Researcher: The target is a glutaredoxin domain-containing protein: MKAVVWSKPACPYCDKAKNLLKNKGIEYEEKNIAEGHKIQDLLELVPNARTMPQIWLDGEHLGGYHELEKKLNS

The starting nanobody, numbered sequentially along its chain, is: QVQLQESGGGLVQPGGSLRLSCAASGRTDDDYIEGWFRQAPGKGREFVASIIEIFDITDYTDSVKGRFTISRDNAKNTMYLQMNNLKPEDTATYYCARGKIGYSRLRLEEADHWGQGTQVTVSS

Computed backbone of the complex, before any changes:
Amino acid sequence: MKAVVWSKPACPYCDKAKNLLKNKGIEYEEKNIAEGHKIQDLLELVPNARTMPQIWLDGEHLGGYHELEKKLNS
Amino acid sequence: QVQLQESGGGLVQPGGSLRLSCAASGRTDDDYIEGWFRQAPGKGREFVASIIEIFDITDYTDSVKGRFTISRDNAKNTMYLQMNNLKPEDTATYYCARGKIGYSRLRLEEADHWGQGTQVTVSS
């Protein structure tokens, strides 16, 4: 499994998401908006995004941390 | 269409504080990034701070970090810049601006609405 995590600085739920993925042994790519990633690209994929993180798992958009947790612990 | 109006500039001693306001009127259909630029005489406009309210993302130029705070009051449709510990090098005309969300920071070339500017002078 592979994940993509859109994140921002000072984001506790971003940290929780990355830690959950690490604890499950899931590789992920992080797209931190402070590191030159365009928020416009996120909004083109998820026009109604209003929170960070935004998470994909194996190409499926899950939403945020709580959706990831539900997916991985079910 | 959006109109932006700055207020709150003035003359202040080094170490002092000012709070700038940017009142917006009119409607926009888009989510937007807004921010502050400043221009000293004989220089180009430079980025000071920006905010993307819908994501709670703020950014600051290095020289103002820890001294300036950008914020927004959605009920008043007004953006603020709290400027503390002001220094002579902060002297400039300050402009508020809005643009389409692209990166985490409002870039000069992406600003499409501007206020008229308010003068901030820091002198001993």

Modeller: The structures and outcomes we discuss are computed by a model, so they are plausible but have not been checked by experiment.

Researcher: What does F55Y do in the nanobody's CDR2?

Modeller: It is predicted to be deleterious. F55 hydrogen-bonds to target K8 through its backbone and lies against I39, L42, L43 and the A49 to M52 loop. Tyrosine adds a hydroxyl, which may be hard to accommodate in this largely nonpolar patch, but the complex is too uncertain to tell.

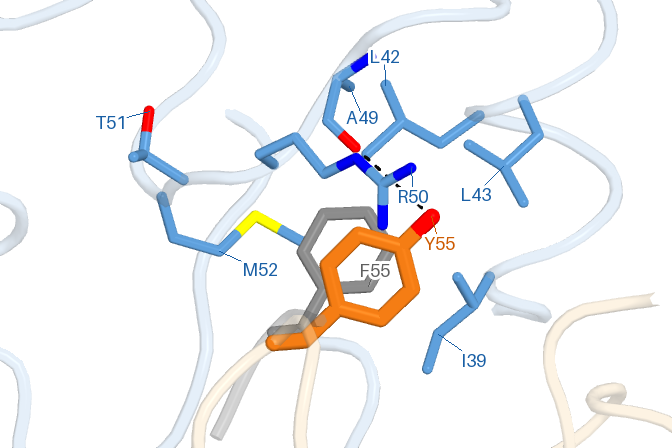
F55Y near target I39, L42, L43 and A49 to M52, with the old side chain gray, the new one orange and target residues blue. Only one of the repeated predictions is pictured each time, with dashes for its possible hydrogen bonds; a bond that most other predictions lack is treated as absent in the text.

Researcher: And I101W, in CDR3?

Modeller: That design ranks lower than the start. I101 meets I39 and L43 on a target helix, a good match of aliphatic side chains. Tryptophan may be too bulky there, though the model finds no reliable placement for this design.

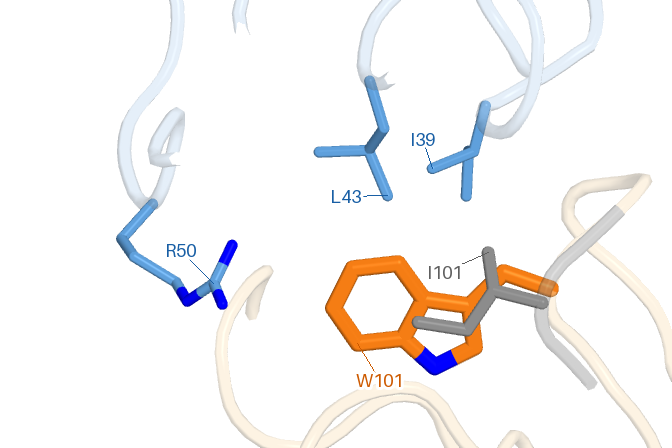
I101W beside target I39, L43 and R50.

Researcher: What about D56P with I57T, in CDR2?

Modeller: Predicted affinity is far lower. D56 only grazes target K8, while I57 rests against target I33. Proline restricts the backbone and threonine offers less nonpolar surface. Either could be responsible, and the new binding arrangement is unresolved.

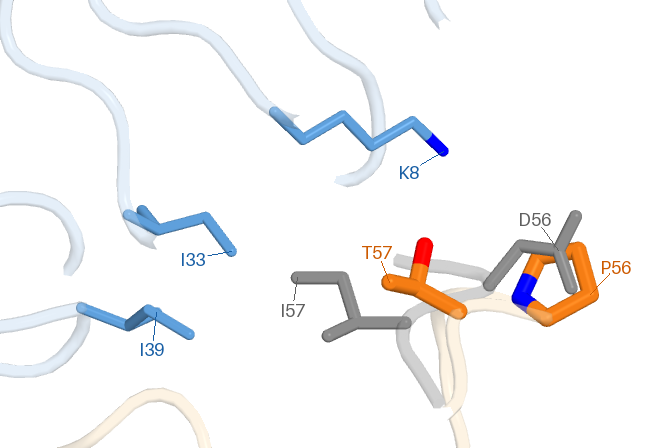
D56P and I57T near target K8, I33 and I39, with the variant laid onto the earlier design's pose.

Researcher: How do I54R and I57F fare together?

Modeller: They are predicted to be strongly beneficial, and this design becomes the baseline. I54 lay against target R50 alone. R54 keeps that contact, reaches L43 and hydrogen-bonds to the target backbone at P47 and A49. F57 extends from I33 to P9 and A34, and binder Y103 gains target H37.

There are apparent costs: R54 sits near the like-charged R50, binder D31 loses its salt bridge to R50, and F55 loses I39 and T51. The new hydrogen bonds and broader packing presumably outweigh these, though I cannot divide the credit between the substitutions.

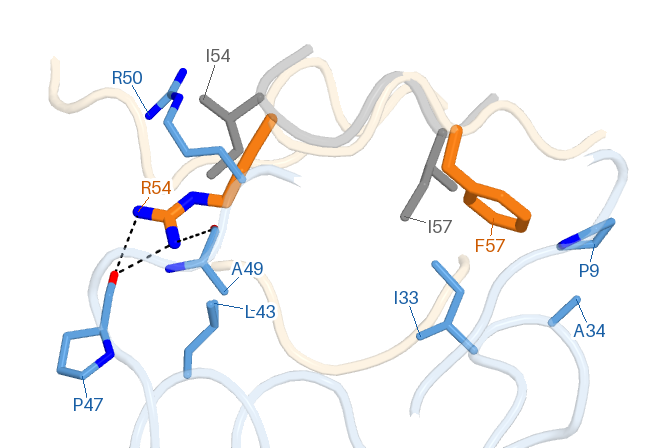
I54R and I57F among target P9, I33, A34, L43, P47, A49 and R50.

Researcher: From that baseline, what does F55M do?

Modeller: It ranks far lower. Methionine keeps the backbone hydrogen bond to target K8 and the contact with R50, but gives up L42, L43, A49 and M52. Binder R54 also loses R50 and Y103 loses H37, although S104 gains a hydrogen bond to the target's I33 backbone. A flexible chain seems a poor replacement for a broad ring here.

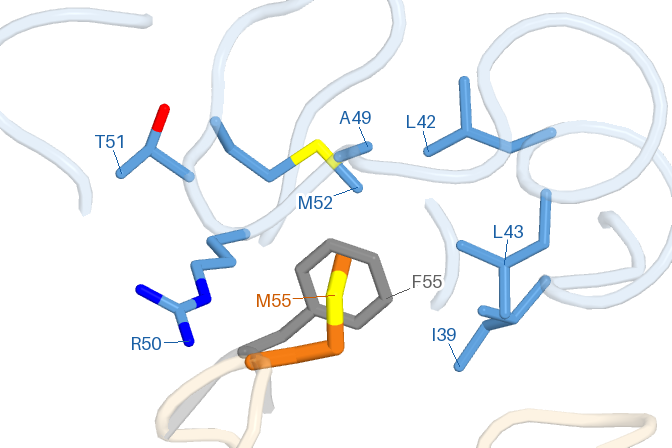
F55M with target I39, L42, L43 and A49 to M52.

Researcher: Suppose we combine R54E and F57M.

Modeller: The pair is predicted to be strongly deleterious, with no dependable model of the complex. Glutamate might seem a natural partner for target R50, but it cannot donate arginine's hydrogen bonds to backbone carbonyls. Methionine also removes the ring that covered target P9, I33 and A34. Either loss could matter.

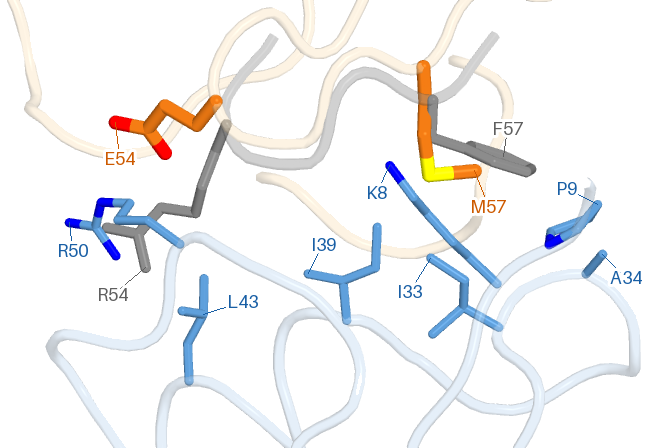
R54E and F57M near target K8, P9, I33, A34, I39, L43 and R50.

Researcher: And R54W by itself?

Modeller: Predicted affinity falls far below the baseline's. The pose is uncertain, so I can only infer a reason: a rigid indole probably cannot reproduce the way arginine runs along target L43 and R50 and bonds to the P47 and A49 backbone.

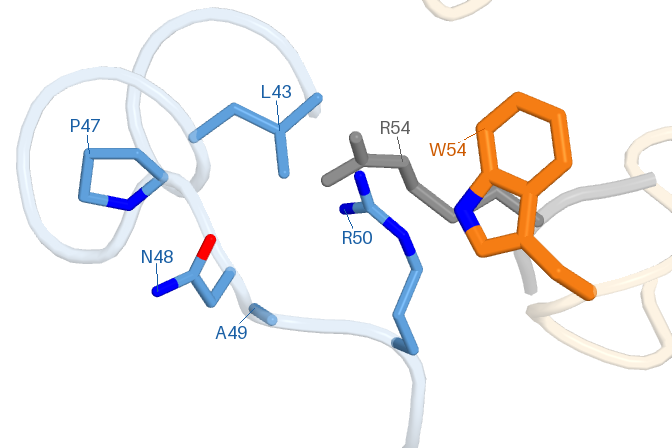
R54W beside target L43 and P47 to R50.

Researcher: What happens with F57Y plus Y103E in CDR3?

Modeller: This design ranks lower. Y57 covers the same target residues as F57. E103 stays against target K8's counterpart in the H37 loop, K38, without forming a salt bridge, and loses tyrosine's contacts with G36 and H37. Binder F55 regains I39 and S104 bonds to the I33 backbone. The contacts point toward position 103, but the substitutions are not separated.

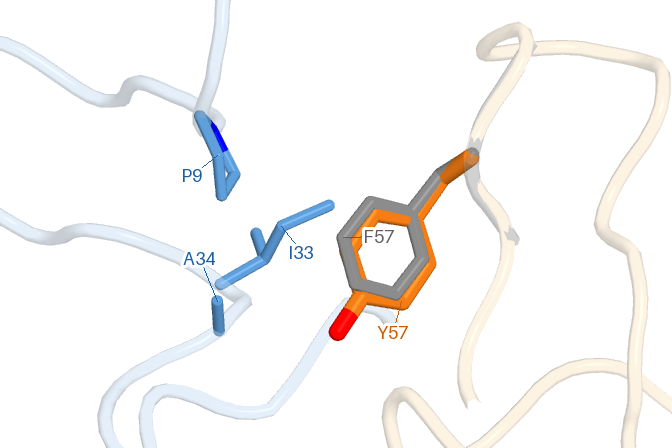
F57Y against target P9, I33 and A34.

Researcher: What does Y103H do alone?

Modeller: It is predicted to be deleterious. Histidine keeps target K38 but loses G36 and H37, even as binder F55 picks up I39. Tyrosine's larger ring appears to be what spans this target loop.

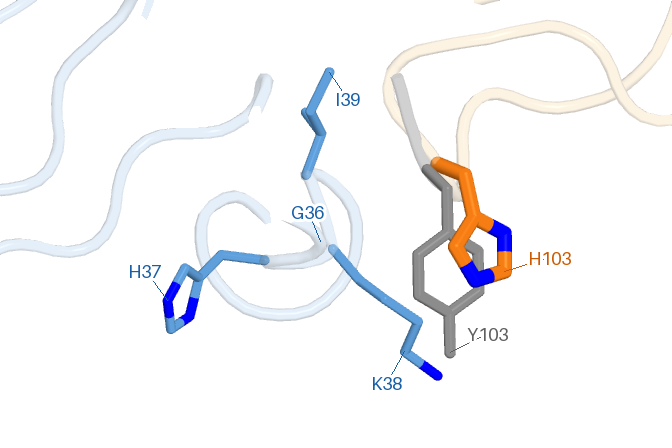
Y103H beside target G36, H37, K38 and I39.

Researcher: How about R54I with F57A?

Modeller: Predicted affinity is lower. I54 keeps target R50 but loses L43 and the hydrogen bonds to P47 and A49. A57 merely brushes I33, leaving P9 and A34 uncovered. Binder D31 recovers its salt bridge to R50 and F55 regains T51, which apparently does not compensate.

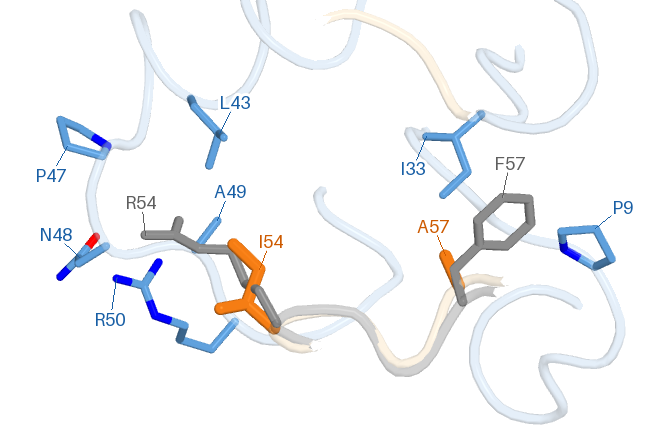
R54I and F57A near target P9, I33, L43 and P47 to R50.

Researcher: What does G102I do in CDR3?

Modeller: It ranks higher and is carried forward as the baseline. G102 makes backbone-to-backbone hydrogen bonds with target I39 and Q40. Isoleucine preserves them and adds a side chain against K38 and Q40, whose methylene groups can offer nonpolar surface despite their polar tips. Binder S104 also gains a hydrogen bond to the target's I33 backbone.

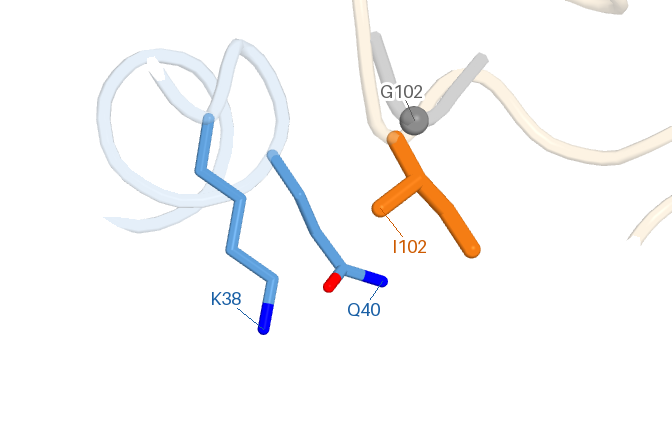
G102I beside target K38 and Q40.

Researcher: And F57S together with S104V?

Modeller: That design ranks far lower. Serine retains only a faint touch on target I33, where phenylalanine covered P9, I33 and A34. V104 lacks the hydroxyl of serine, loses the bond to the I33 backbone and only skims nearby residues. Binder I102 loses Q40, while F55 gains I39. Both substitutions loosen contact around I33, so both may contribute.

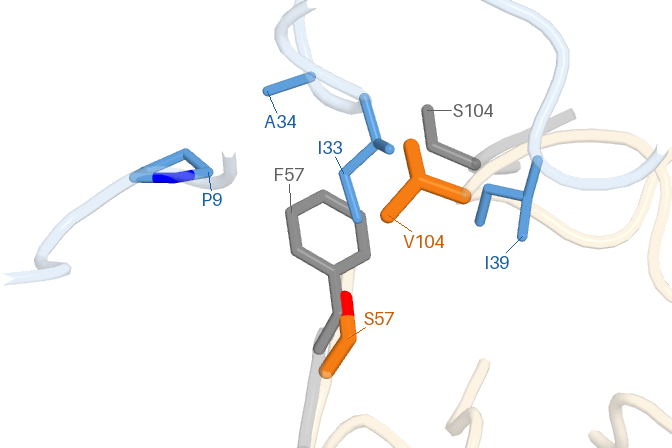
F57S and S104V near target P9, I33, A34 and I39.

Researcher: What about F55E with S104A?

Modeller: They are predicted to be strongly deleterious. E55 loses the backbone bond to target K8 and makes only glancing contact with L43, A49, R50 and M52. A carboxylate probably suits this patch poorly, even with R50 nearby. A104 trades the hydrogen bond to I33 for nonpolar contact. Binder F57 also loses A34, and I101 loses L43.

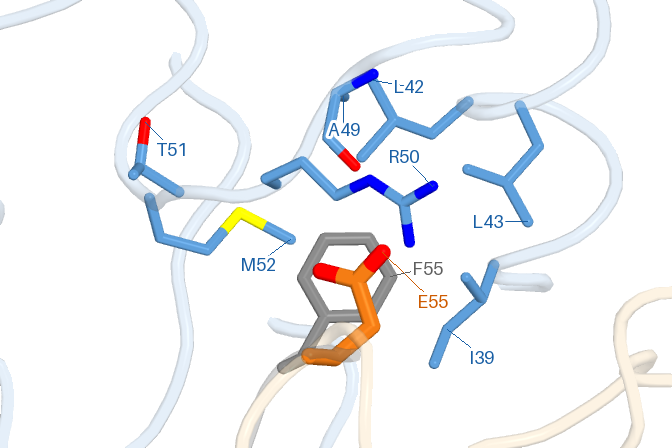
F55E with target I39, L42, L43 and A49 to M52.

Researcher: How does I52L, in CDR2, combine with F55Y?

Modeller: Predicted affinity is higher, making this the new baseline. Y55 keeps the K8 bond and its contacts with target R50 and M52, gives up L43, gains T51 and hydrogen-bonds to the A49 backbone. Position 52 remains marginal, with leucine grazing target I33 as well as I39. Binder S104 now also rests against I33.

F55Y alone was deleterious in the starting design, so its effect seems to depend on its surroundings. L52, the earlier substitutions, or both could make the difference.

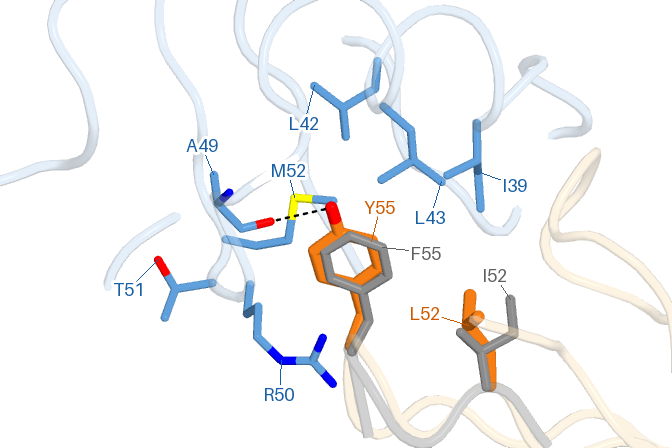
F55Y and I52L, shown with target I39, L42, L43 and A49 to M52.

Researcher: What follows from Y55W and Y103V?

Modeller: The design ranks lower. W55 spreads further, reaching target I39, L42 and L43, and its hydrogen bond to the loop backbone moves from A49 to T51. V103 hardly reaches the G36 to K38 stretch that tyrosine covered. That loss fits the Y103H result, so tryptophan itself is not necessarily at fault.

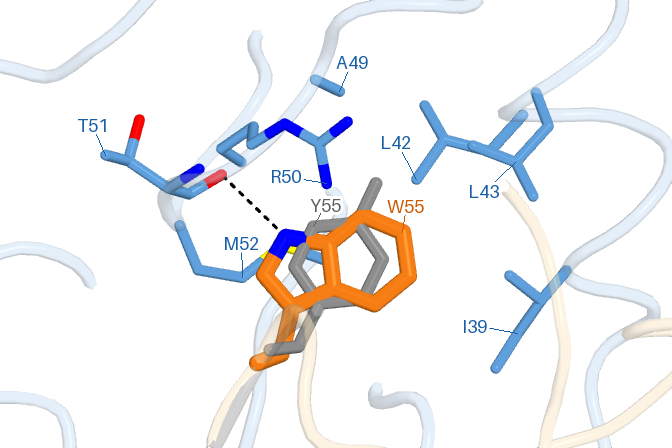
Y55W among target I39, L42, L43 and A49 to M52.

Researcher: And R54Y with I102Q?

Modeller: Predicted affinity is much lower. Y54 still lies against target L43 and R50 but makes no hydrogen bonds to P47 or A49. Q102 keeps its backbone bonds while losing the side-chain contacts with target K38 and Q40. Binder Y55 gains I33, seemingly too little to offset these losses.

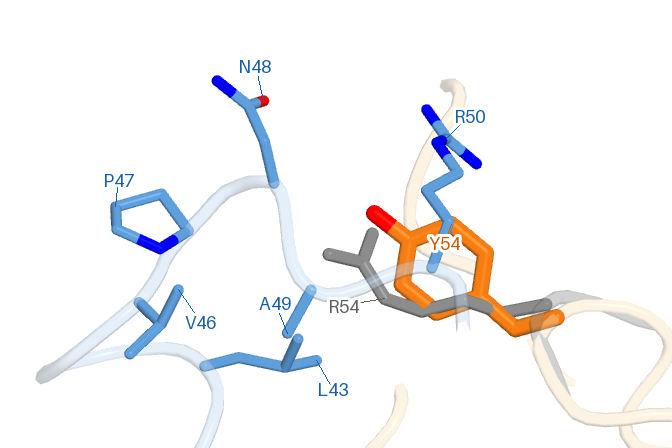
R54Y beside target L43 and V46 to R50.

Researcher: What does the single substitution I102G do?

Modeller: It is predicted to be deleterious. The backbone bonds to target I39 and Q40 survive, but the packing against K38 and Q40 goes, and binder Y55 exchanges T51 for L42. This mirrors G102I and supports a contribution from the isoleucine side chain in both backgrounds.

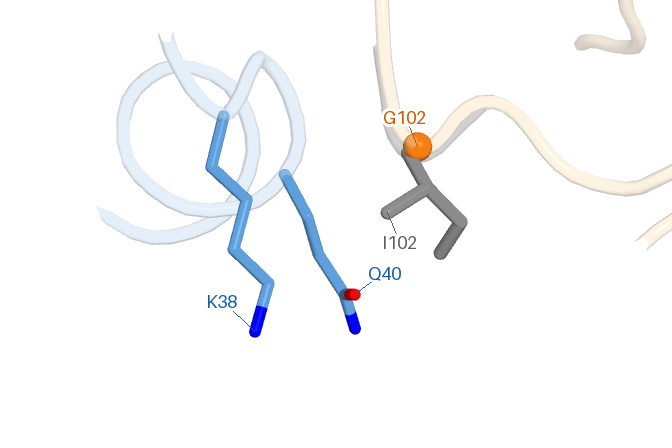
I102G next to target K38 and Q40.

Researcher: How do Y55S and I102N fare?

Modeller: They rank far lower, and the model cannot place this nanobody with any certainty. Serine removes the ring that lay along target R50 to M52, and asparagine replaces the nonpolar group beside K38 and Q40. Losing both surfaces is a plausible explanation.

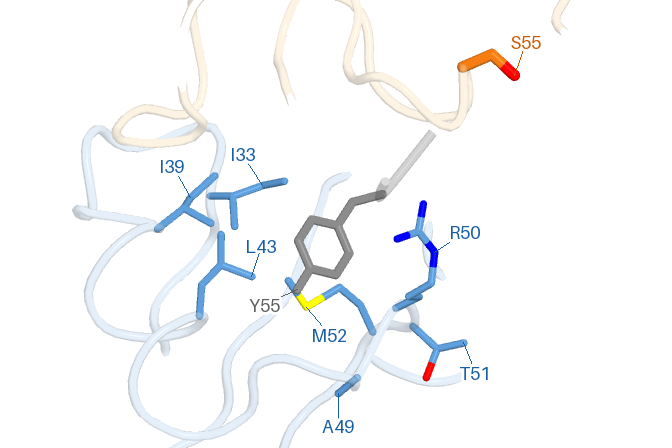
Y55S near target I33, I39, L43 and A49 to M52, with the variant laid onto the earlier design's pose.

Researcher: Which design comes out best overall?

Modeller: The one carrying I52L, I54R, F55Y, I57F and G102I. It ranks far higher than the start, and its interface is predicted with confidence, including the salt bridge from binder D31 to target R50.

Its sequence is: QVQLQESGGGLVQPGGSLRLSCAASGRTDDDYIEGWFRQAPGKGREFVASILERYDFTDYTDSVKGRFTISRDNAKNTMYLQMNNLKPEDTATYYCARGKIIYSRLRLEEADHWGQGTQVTVSS

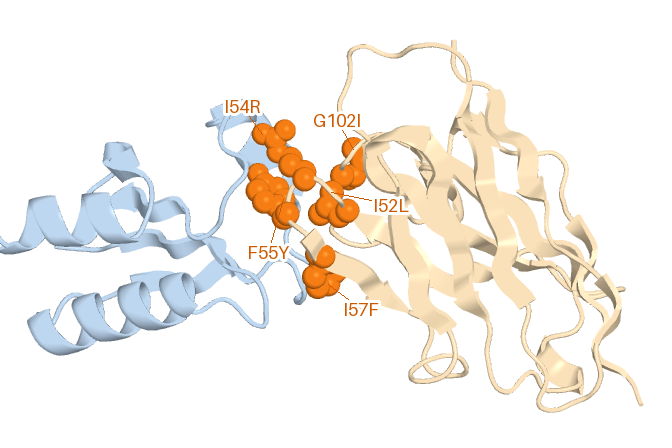
The final complex, with the target pale blue, the binder pale orange and side chains that differ from the start as orange spheres.

Researcher: So what does this target want from a binder?

Modeller: In CDR2, the predictions favor arginine at 54, bonding to the target's P47 and A49 backbone despite the nearby R50. They favor an aromatic ring at 55 along R50 to M52, with tyrosine preferred only in the later background that includes L52. Phenylalanine at 57 covers target P9, I33 and A34.

In CDR3, they favor isoleucine at 101 against target I39 and L43, and isoleucine at 102, adding contact with K38 and Q40 to its backbone bonds. Tyrosine at 103 spans G36 to K38, and serine at 104 bonds to the I33 backbone, although it is never varied alone.

They disfavor tryptophan at 54 or 101, methionine at 55, histidine at 103 and glycine at 102. Designs that shrink the rings at 55, 57 or 103 also rank lower, as do those placing glutamate near target R50 or K38, though these mostly involve paired substitutions. Overall, the predictions favor close packing and hydrogen bonds to the target's loop backbone over simple charge matching.